A glutamate on an exposed strand of the bacterial nucleoid-associated protein UT28_C0001G0047 offers a binder two things at once: a charged side chain and a backbone free to pair. Our starting nanobody meets both.

Target: MLDKAKQLYDLQKKARAIQKELKETEVEAKAANGLVSVVFNGEQHIQEVVIDESLLKPENKRDLEKALQQCIAEAVSRVQALAAEKMKAIAGDLNIPGM

Starting nanobody: QVQLQESGGGLVQAGGSLRLSCAASGNIHSISIMGWYRQAPGKERELVASIRRGGRAYYADSVKGRFTISRDNAKNTVYLQMNSLKPEDTAVYYCAATGPTIVPRGINLLGVIDYWGQGTQVTVSS

The predicted pose of the binder on its target:
């Protein structure tokens, strides 16, 4: 039977490796037909925001605000799904029920 | 729906410089990452450098400090400035582009590239 301290050490090692992978993984979301985009890393840190110059006029303010809201919401949702998928793989390796 | 047109390859002596260009046309707003890959005879195609629309760039370790990738979004063109060229940089250089994806930084993206250029030969003589 494996020692509990060794099992905890192995789990911490796997969790650190996944955290490093998530930090280095990037997720992009686009809106406004590709004229607005945002990039987050797997730890939900924003990396890049791009707005096409054609949207940089006062009459486009509302459309730009909606596009940014859509981009950010989509990127966060995809990052959260990615993180959950990685943690599910760890739970499966350790035979953890419920996940 | 995206076409990539490369230019700027050629023959250069070791220590010299070349600048590659890749112009994108067609459905350019679907492109998120553009970059350069190279393939030497008998070797697998490898990532050289890539750049996102916002200008964030990645470089293979073998070219860091010598090569600079840049992007002109108004012209939909990506450039690779290659300085301090070595004979081992000899290869066919391919422009590549892909759309939005989940991308680990620093990983070779060969399996997710949507569009390739025809390639341009770079030969570095000693």
């Amino acid at each position: 039977m494996l020692d509990k301290a060794k099992q905890l050490y192995d789990l911490q090692k796997k969790a650190r490796a996944i955290q490093k992978e998530l930090k280095e993984t990037e997720v992009e979301a686009k809106a406004a037909n590709g004229l607005v985009s945002v990039v987050f890393n797997g730890e939900q840190h924003i990396q890049e925001v791009v707005i096409d110059e054609s949207l940089l006029k006062p009459e486009n303010k509302r459309d730009l605000e909606k596009a940014l809201q859509q981009c950010i919401a989509e990127a966060v949702s995809r990052v959260q799904a990615l993180a959950a998928e990685k943690m599910k793989a760890i739970a499966g390796d350790l035979n953890i029920p419920g996940m | 729906q995206v076409q990539l047109q490369e230019s700027g390859g050629g023959l250069v002596q070791a220590g010299g410089s070349l600048r590659l260009s890749c112009a994108a046309s067609g459905n350019i707003h679907s492109i998120s990452i553009m970059g350069w890959y190279r393939q030497a005879p008998g070797k697998e195609r490898e990532l050289v450098a890539s750049i996102r629309r916002g200008g964030r760039a990645y470089y293979a370790d073998s070219v860091k400090g010598r090569f600079t990738i840049s992007r002109d979004n108004a012209k939909n063109t990506v450039y690779l400035q290659m300085n301090s060229l070595k004979p081992e940089d000899t290869a066919v250089y391919y422009c590549a582009a892909t759309g939005p994806t989940i991308v680990p930084r620093g990983i070779n993206l060969l399996g997710v590239i949507d569009y390739w250029g025809q390639g341009t030969q770079v030969t570095v003589s000693s």

All structures and outcomes here are computed from models of the interface, not measured. Numbering runs sequentially along each chain, without an antibody scheme.

That glutamate, target Glu26, forms salt bridges with the nanobody's Arg52 and Arg56 in the CDR2 loop and Arg105 in CDR3. CDR1 lies farther along the strand, by target Lys30. Each trial alters the baseline, the best design so far.

What happens with p.His29Tyr in CDR1, p.Arg52Phe in CDR2 and p.Pro100Thr in CDR3?

Prediction: This variant is expected to bind more weakly. It has no reliable placement on the target, so explanations must rest on the old contacts. Phenylalanine cannot reproduce Arg52's salt bridges to target Glu26 and Glu28, a plausible cost, though the other substitutions may contribute.

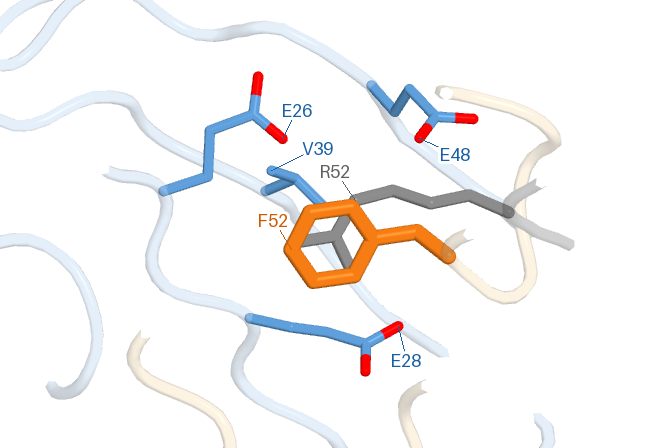
The p.Arg52Phe site, with the old side chain gray, the new one orange, and target Glu26, Glu28, Val39 and Glu48 blue. Here and below, any dashes link polar atoms that lie close in one sampled model; some don't hold up in repeat predictions, and the text doesn't count them.

How does p.His29Tyr fare alongside p.Arg56Gly in CDR2?

Prediction: The pair is expected to reduce affinity. Arg56 pairs with target Glu26 and hydrogen-bonds to target Gln47, and glycine has no side chain for either job. That may matter, but the variant's own contacts are uncertain.

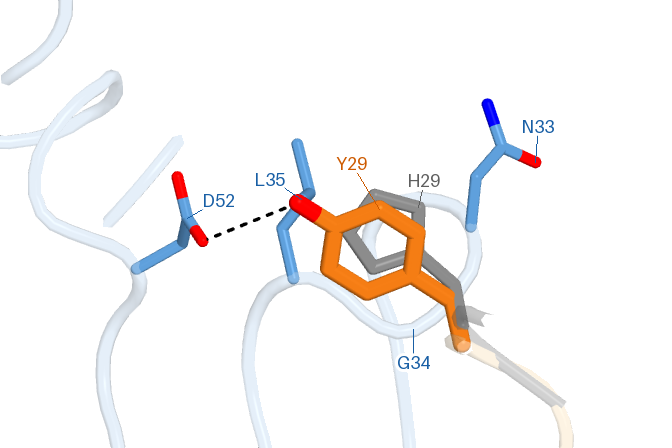
The p.His29Tyr site beside target Gly34, Leu35 and Asp52.

What about p.Arg52His with p.Pro104Asn in CDR3?

Prediction: Weaker binding is predicted, with no dependable arrangement of the complex. Pro104 only grazes target Glu24 and Thr25, so suspicion falls on position 52, where a shorter, mostly neutral histidine would struggle to bridge the target's glutamates.

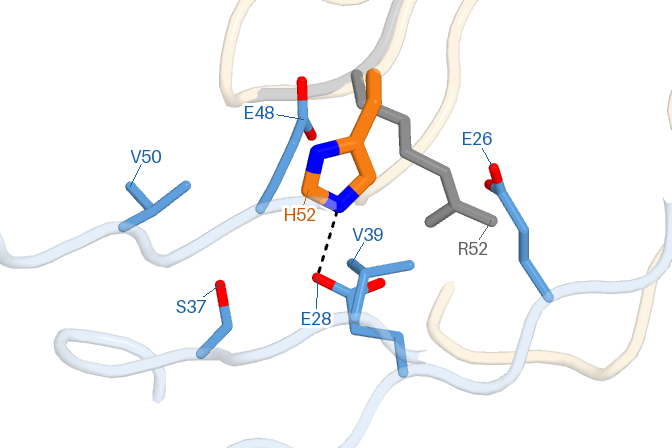
The p.Arg52His site among target Glu26, Glu28, Val39 and Glu48.

What do p.Ser30Pro in CDR1 and p.Ile102Leu in CDR3 do?

Prediction: They are expected to make a weaker binder, and its position is unresolved. The nanobody's Ser30 hardly meets the target, but proline could distort its loop. Ile102 rests against target Val27, a fit that leucine's different branching might disturb.

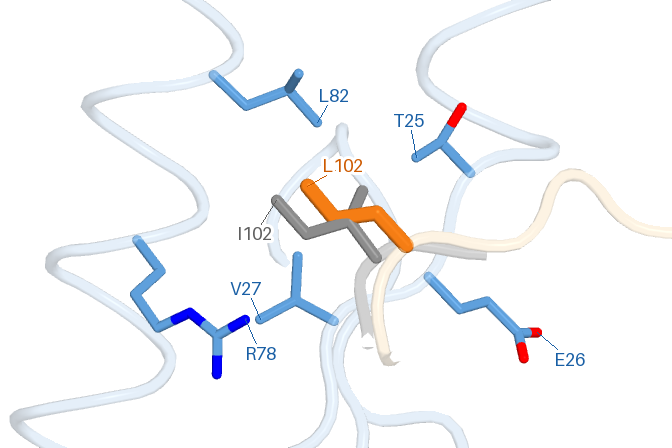
The p.Ile102Leu site near target Val27, Arg78 and Leu82.

How do p.Ser32Thr in CDR1 and p.Arg56Lys compare with the baseline?

Prediction: The variant is predicted to bind more weakly. Ser32 hydrogen-bonds to target Glu28 and Lys30, where threonine's extra methyl might crowd it. Lysine keeps Arg56's charge but changes its hydrogen-bonding geometry. With no trustworthy model of the complex, both ideas remain guesses.

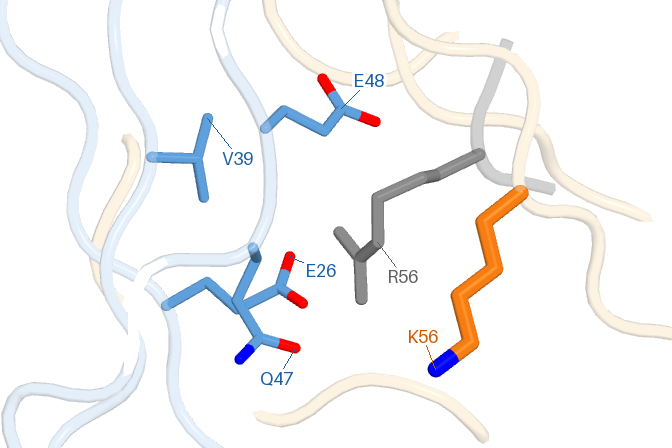
The p.Arg56Lys site with target Glu26, Gln47 and Glu48.

What follows from p.Arg53Tyr in CDR2, plus p.Thr101Val and p.Pro104Val in CDR3?

Prediction: These substitutions are expected to reduce affinity. Arg53 hydrogen-bonds to the backbone of target Gly34 and leans on target Val50, which a rigid tyrosine ring may not manage. Both original CDR3 residues touch the target only lightly, and no clear binding mode emerges to help apportion the loss.

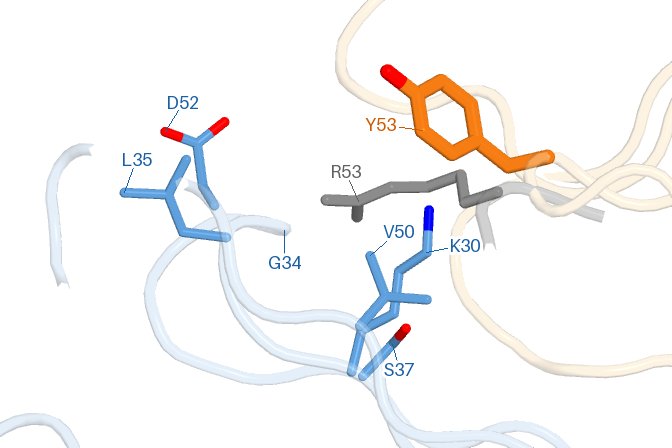
The p.Arg53Tyr site near target Lys30, Gly34 and Val50.

And p.Arg56His with p.Val103Gln in CDR3?

Prediction: A weaker binder is expected, again without a settled orientation. Histidine is unlikely to keep Arg56's salt bridge. Val103 pairs backbone to backbone with target Glu26, which glutamine could also do, so that bond alone offers no explanation.

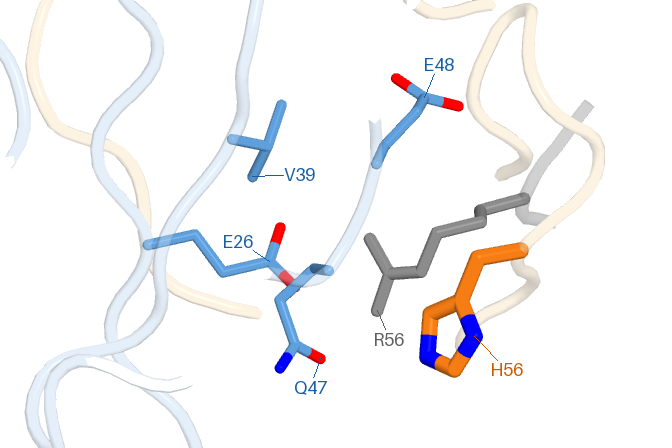
The p.Arg56His site with target Glu26, Gln47 and Glu48.

What if p.Arg56His comes with its CDR2 neighbor p.Gly54Asp?

Prediction: This combination is predicted to bind more weakly. Gly54's backbone hydrogen-bonds to target Glu48, so aspartate would bring a negative charge near another and might strain the turn. The variant cannot be placed firmly enough to check.

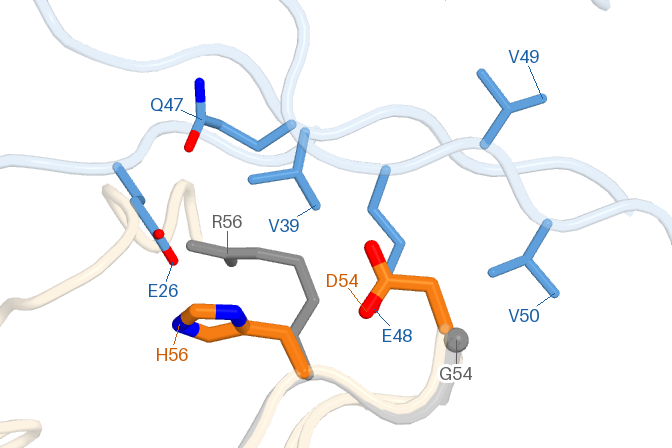
The p.Gly54Asp and p.Arg56His variant laid onto the baseline's pose, by target Glu26, Gln47, Glu48 and Val50.

What comes of combining p.His29Tyr, p.Arg56Gly and p.Pro104Thr?

Prediction: Affinity is expected to stay about the same, so the starting design remains the baseline. Tyr29 keeps histidine's backbone bond to target Lys30 and contact with Leu35, while adding packing against target Gly34 and Asp52 and a hydrogen bond to that aspartate. Thr104 hydrogen-bonds to target Thr25, whereas Gly56 retains only the backbone bond to target Glu48.

Elsewhere, Arg52 loses its bridge to target Glu28, and Arg105 trades its backbone bond to target Glu24 and packing on Glu26 for a salt bridge with Glu24. Only p.Pro104Thr separates this trial from the earlier tyrosine and glycine pair, suggesting that threonine makes up the deficit here.

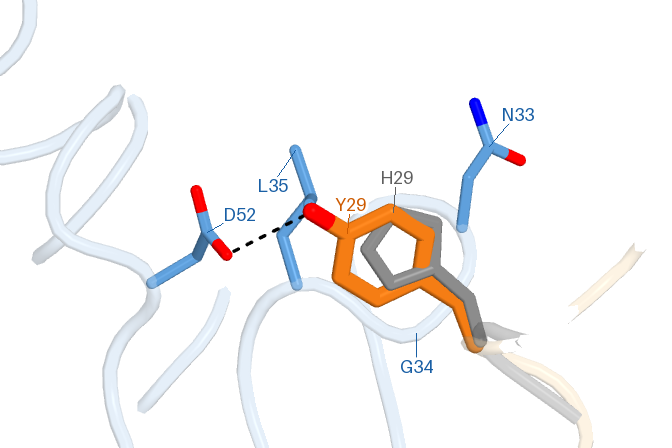
The p.His29Tyr site with target Asn33, Gly34, Leu35 and Asp52.

How does CDR1 respond to p.His29Tyr, p.Ile31Leu and p.Ser32Asp?

Prediction: The set is expected to reduce affinity, and it yields no convincing complex. Ile31 binds target Lys30 through its backbone, as leucine could. Aspartate at 32 is the likelier problem, replacing a hydrogen-bond partner of target Glu28 with a repelling charge.

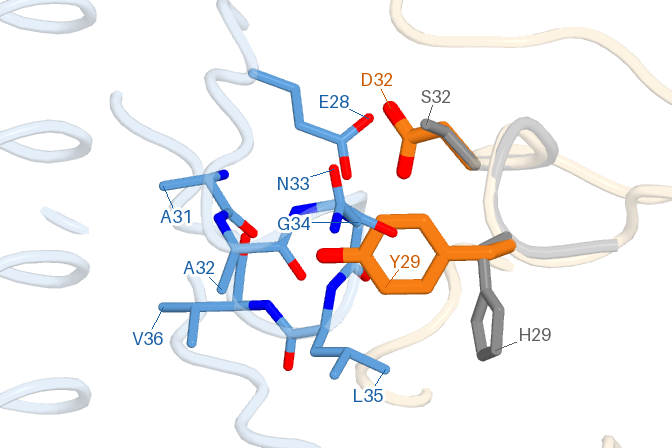
The p.His29Tyr and p.Ser32Asp sites, overlaid on the baseline's pose, near target Glu28, Gly34 and Leu35.

What is the effect of p.Arg52Leu together with p.Arg56Leu?

Prediction: The nanobody is predicted to bind more weakly. Its placement is uncertain, but leucines cannot supply the arginines' salt bridges, and covering the target's acidic groups with hydrocarbon is probably costly.

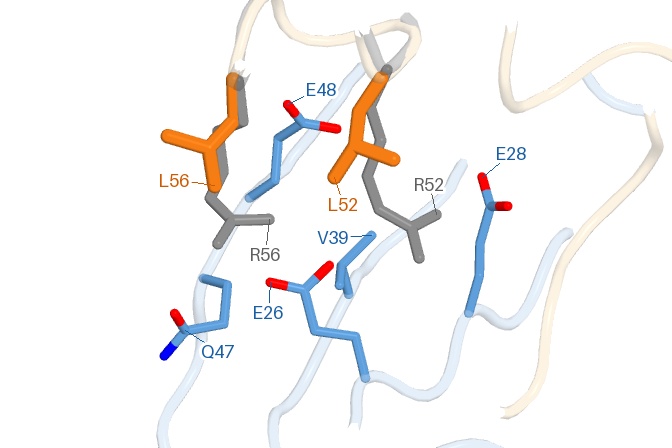
The p.Arg52Leu and p.Arg56Leu variant laid onto the baseline's pose, with target Glu26, Glu28 and Glu48.

Where do p.Ser32Arg and p.Gly54Ser lead?

Prediction: This is expected to be a weaker binder, with no well-defined fit. Positive charge might suit target Glu28, but Ser32 also contacts target Lys30, which could repel or crowd arginine. Serine at 54 may also restrict the turn beside target Glu48.

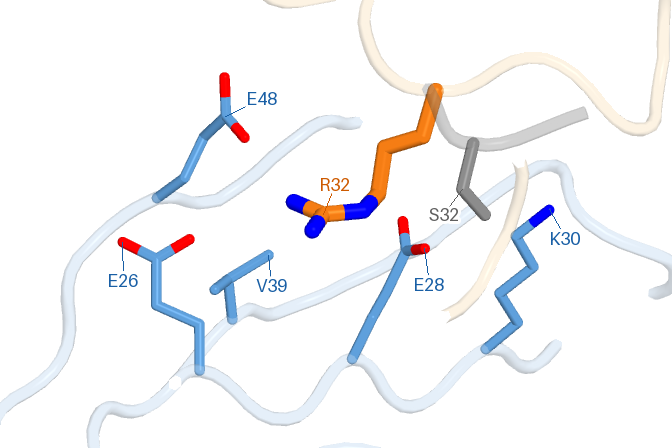
The p.Ser32Arg site near target Glu26, Glu28 and Lys30.

What happens with p.Pro100Ala and p.Val112Leu, both in CDR3?

Prediction: The variant is predicted to bind far more tightly, and both substitutions enter the baseline. Pro100 lay against target Lys30, whereas Ala100 merely brushes target Glu28. Its neighbors gain packing, Thr101 against target Glu28 and Ile102 against target Arg78.

Removing proline's rigid ring may let the loop settle along the strand. Position 112 has no persistent target contact before or after, but leucine could help shape the loop, so the credit cannot be divided.

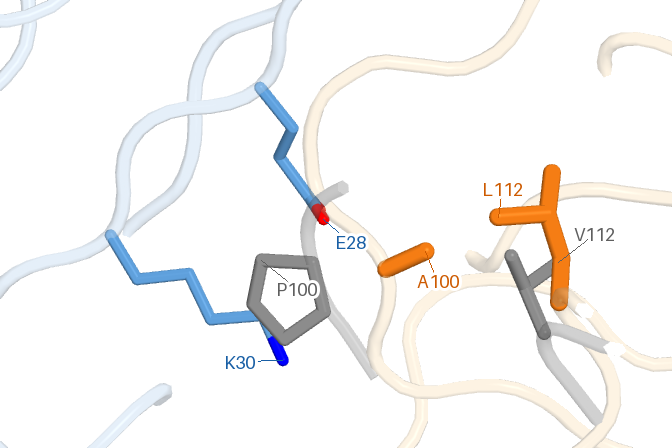
The p.Pro100Ala and p.Val112Leu substitutions, with target Glu28 and Lys30.

On this baseline, what do p.His29Tyr and p.Arg52Glu do?

Prediction: They are expected to reduce affinity sharply. Arg52 bridges target Glu26 and Glu28 while lying against target Val39 and Glu48. No reliable complex emerges, but reversing the charge amid those glutamates probably turns attraction into repulsion.

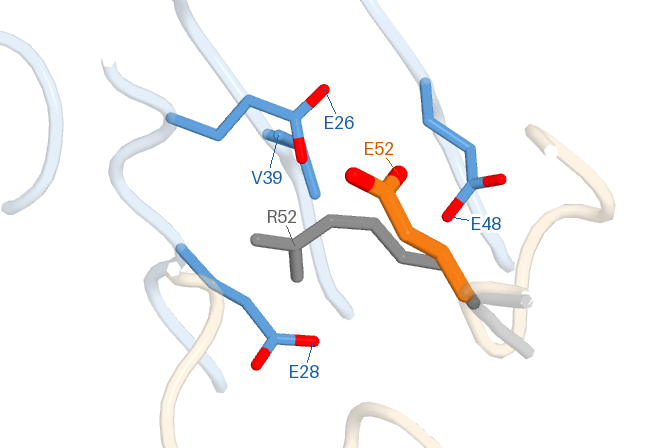
The p.Arg52Glu site, overlaid on the baseline's pose, among target Glu26, Glu28, Val39 and Glu48.

How about p.Arg53Gln with p.Thr101Arg?

Prediction: Binding is expected to be essentially unchanged, and neither substitution is kept. Gln53 still touches target Val50 and removes a positive charge near target Lys30, but loses the bond to target Gly34. Arg101 keeps the backbone pairing with target Glu28 and adds a salt bridge to it, yet gives up threonine's hydrogen bond to target Arg78 and brings its own charge against Lys30.

Ser32's bond to target Lys30 and Ile102's packing on target Arg78 also disappear. Gains and losses appear to cancel.

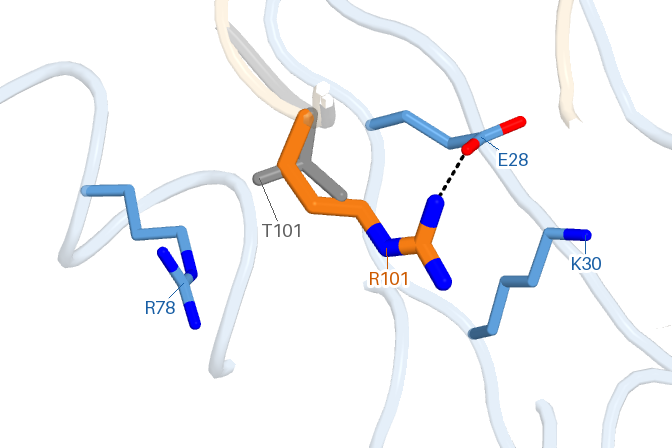
The p.Thr101Arg site with target Glu28, Lys30 and Arg78.

What does p.His29Tyr do in the company of p.Pro104Arg?

Prediction: The pair is expected to enhance affinity and is carried forward. In this baseline, His29 offers only a backbone bond to target Lys30. Tyrosine keeps it, lies against target Gly34, Leu35 and Asp52, and hydrogen-bonds to the aspartate. Where proline made glancing contact, Arg104 stretches along target Glu21 and Glu24, forming a salt bridge with the latter.

Together, these additions seem to outweigh the loss of Arg52's bridge to target Glu28.

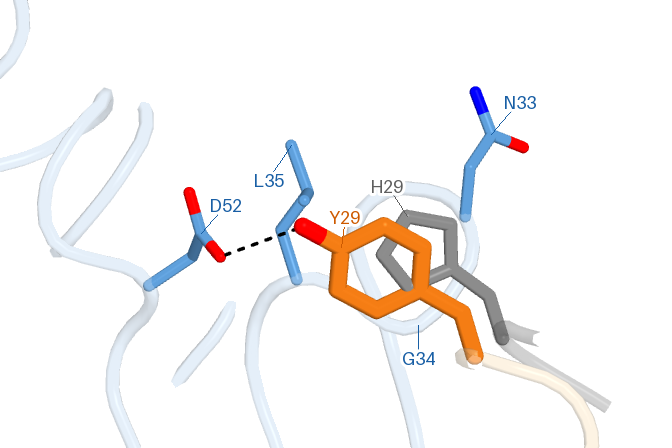
The p.His29Tyr site next to target Asn33, Gly34, Leu35 and Asp52.

What results from p.Arg56Ser, with p.Ile107Val and p.Asn108Asp in CDR3?

Prediction: This variant is expected to be a stronger binder and becomes the baseline. Ser56 gives up arginine's links to target Glu26 and Gln47 but preserves the backbone bond and packing with target Glu48. Arg52 regains its bridge to target Glu28, while Arg105 loses its backbone bond to target Glu24.

A smaller, neutral neighbor may leave Arg52 freer to settle. Positions 107 and 108 make no lasting target contact in either form, however, and the contacts do not fully explain the gain.

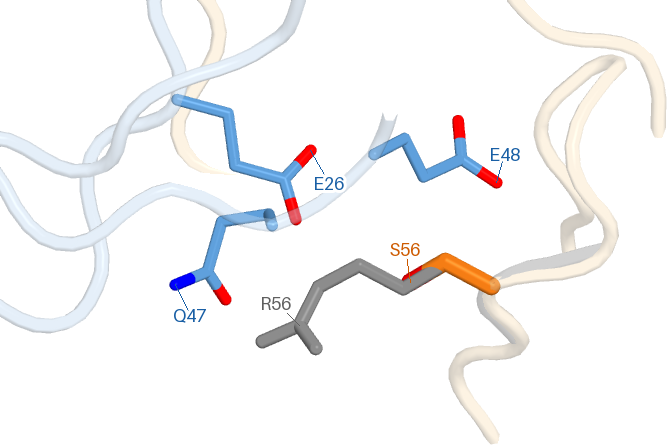
The p.Arg56Ser site with target Glu26, Gln47 and Glu48.

That design is the best overall, predicted to bind far more tightly than the start, with a confidently modelled interface. It carries p.His29Tyr, p.Arg56Ser, p.Pro100Ala, p.Pro104Arg, p.Ile107Val, p.Asn108Asp and p.Val112Leu.

Final nanobody: QVQLQESGGGLVQAGGSLRLSCAASGNIYSISIMGWYRQAPGKERELVASIRRGGSAYYADSVKGRFTISRDNAKNTVYLQMNSLKPEDTAVYYCAATGATIVRRGVDLLGLIDYWGQGTQVTVSS

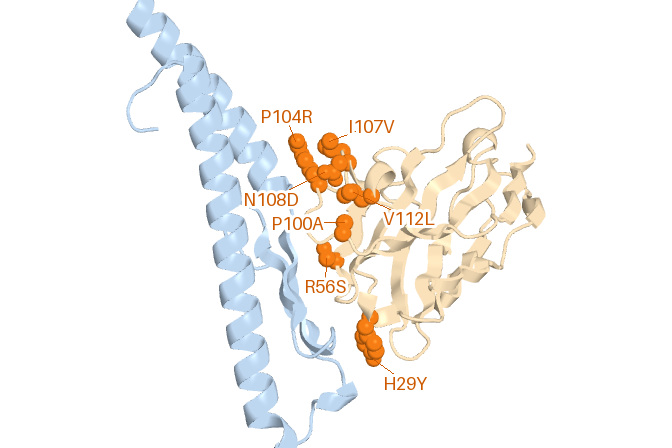
The whole final complex, with the target pale blue, the nanobody pale orange and side chains that differ from the start as orange spheres.

For this target, the predictions favor backbone pairing supported by well-placed positive charge. The nanobody's Thr101 and Val103 pair with the backbone of target Glu28 and Glu26, while hydrophobic Ile102 covers target Val27. Arginines at 52, 104 and 105 meet the acidic stretch of target Glu24, Glu26 and Glu28. Tyrosine at 29 can reach target Leu35 and Asp52, although its variants fare differently depending on their other substitutions. Alanine at 100 with leucine at 112 is favored, and position 56 can be small in a suitable background, with its backbone still bonded to target Glu48.

The predictions also favor keeping a small serine at 32 and a flexible glycine at 54, and avoiding acidic side chains that face the target's glutamates. Most consistently, they argue against replacing Arg52: although it is never changed alone, every variant without it is predicted to bind more weakly.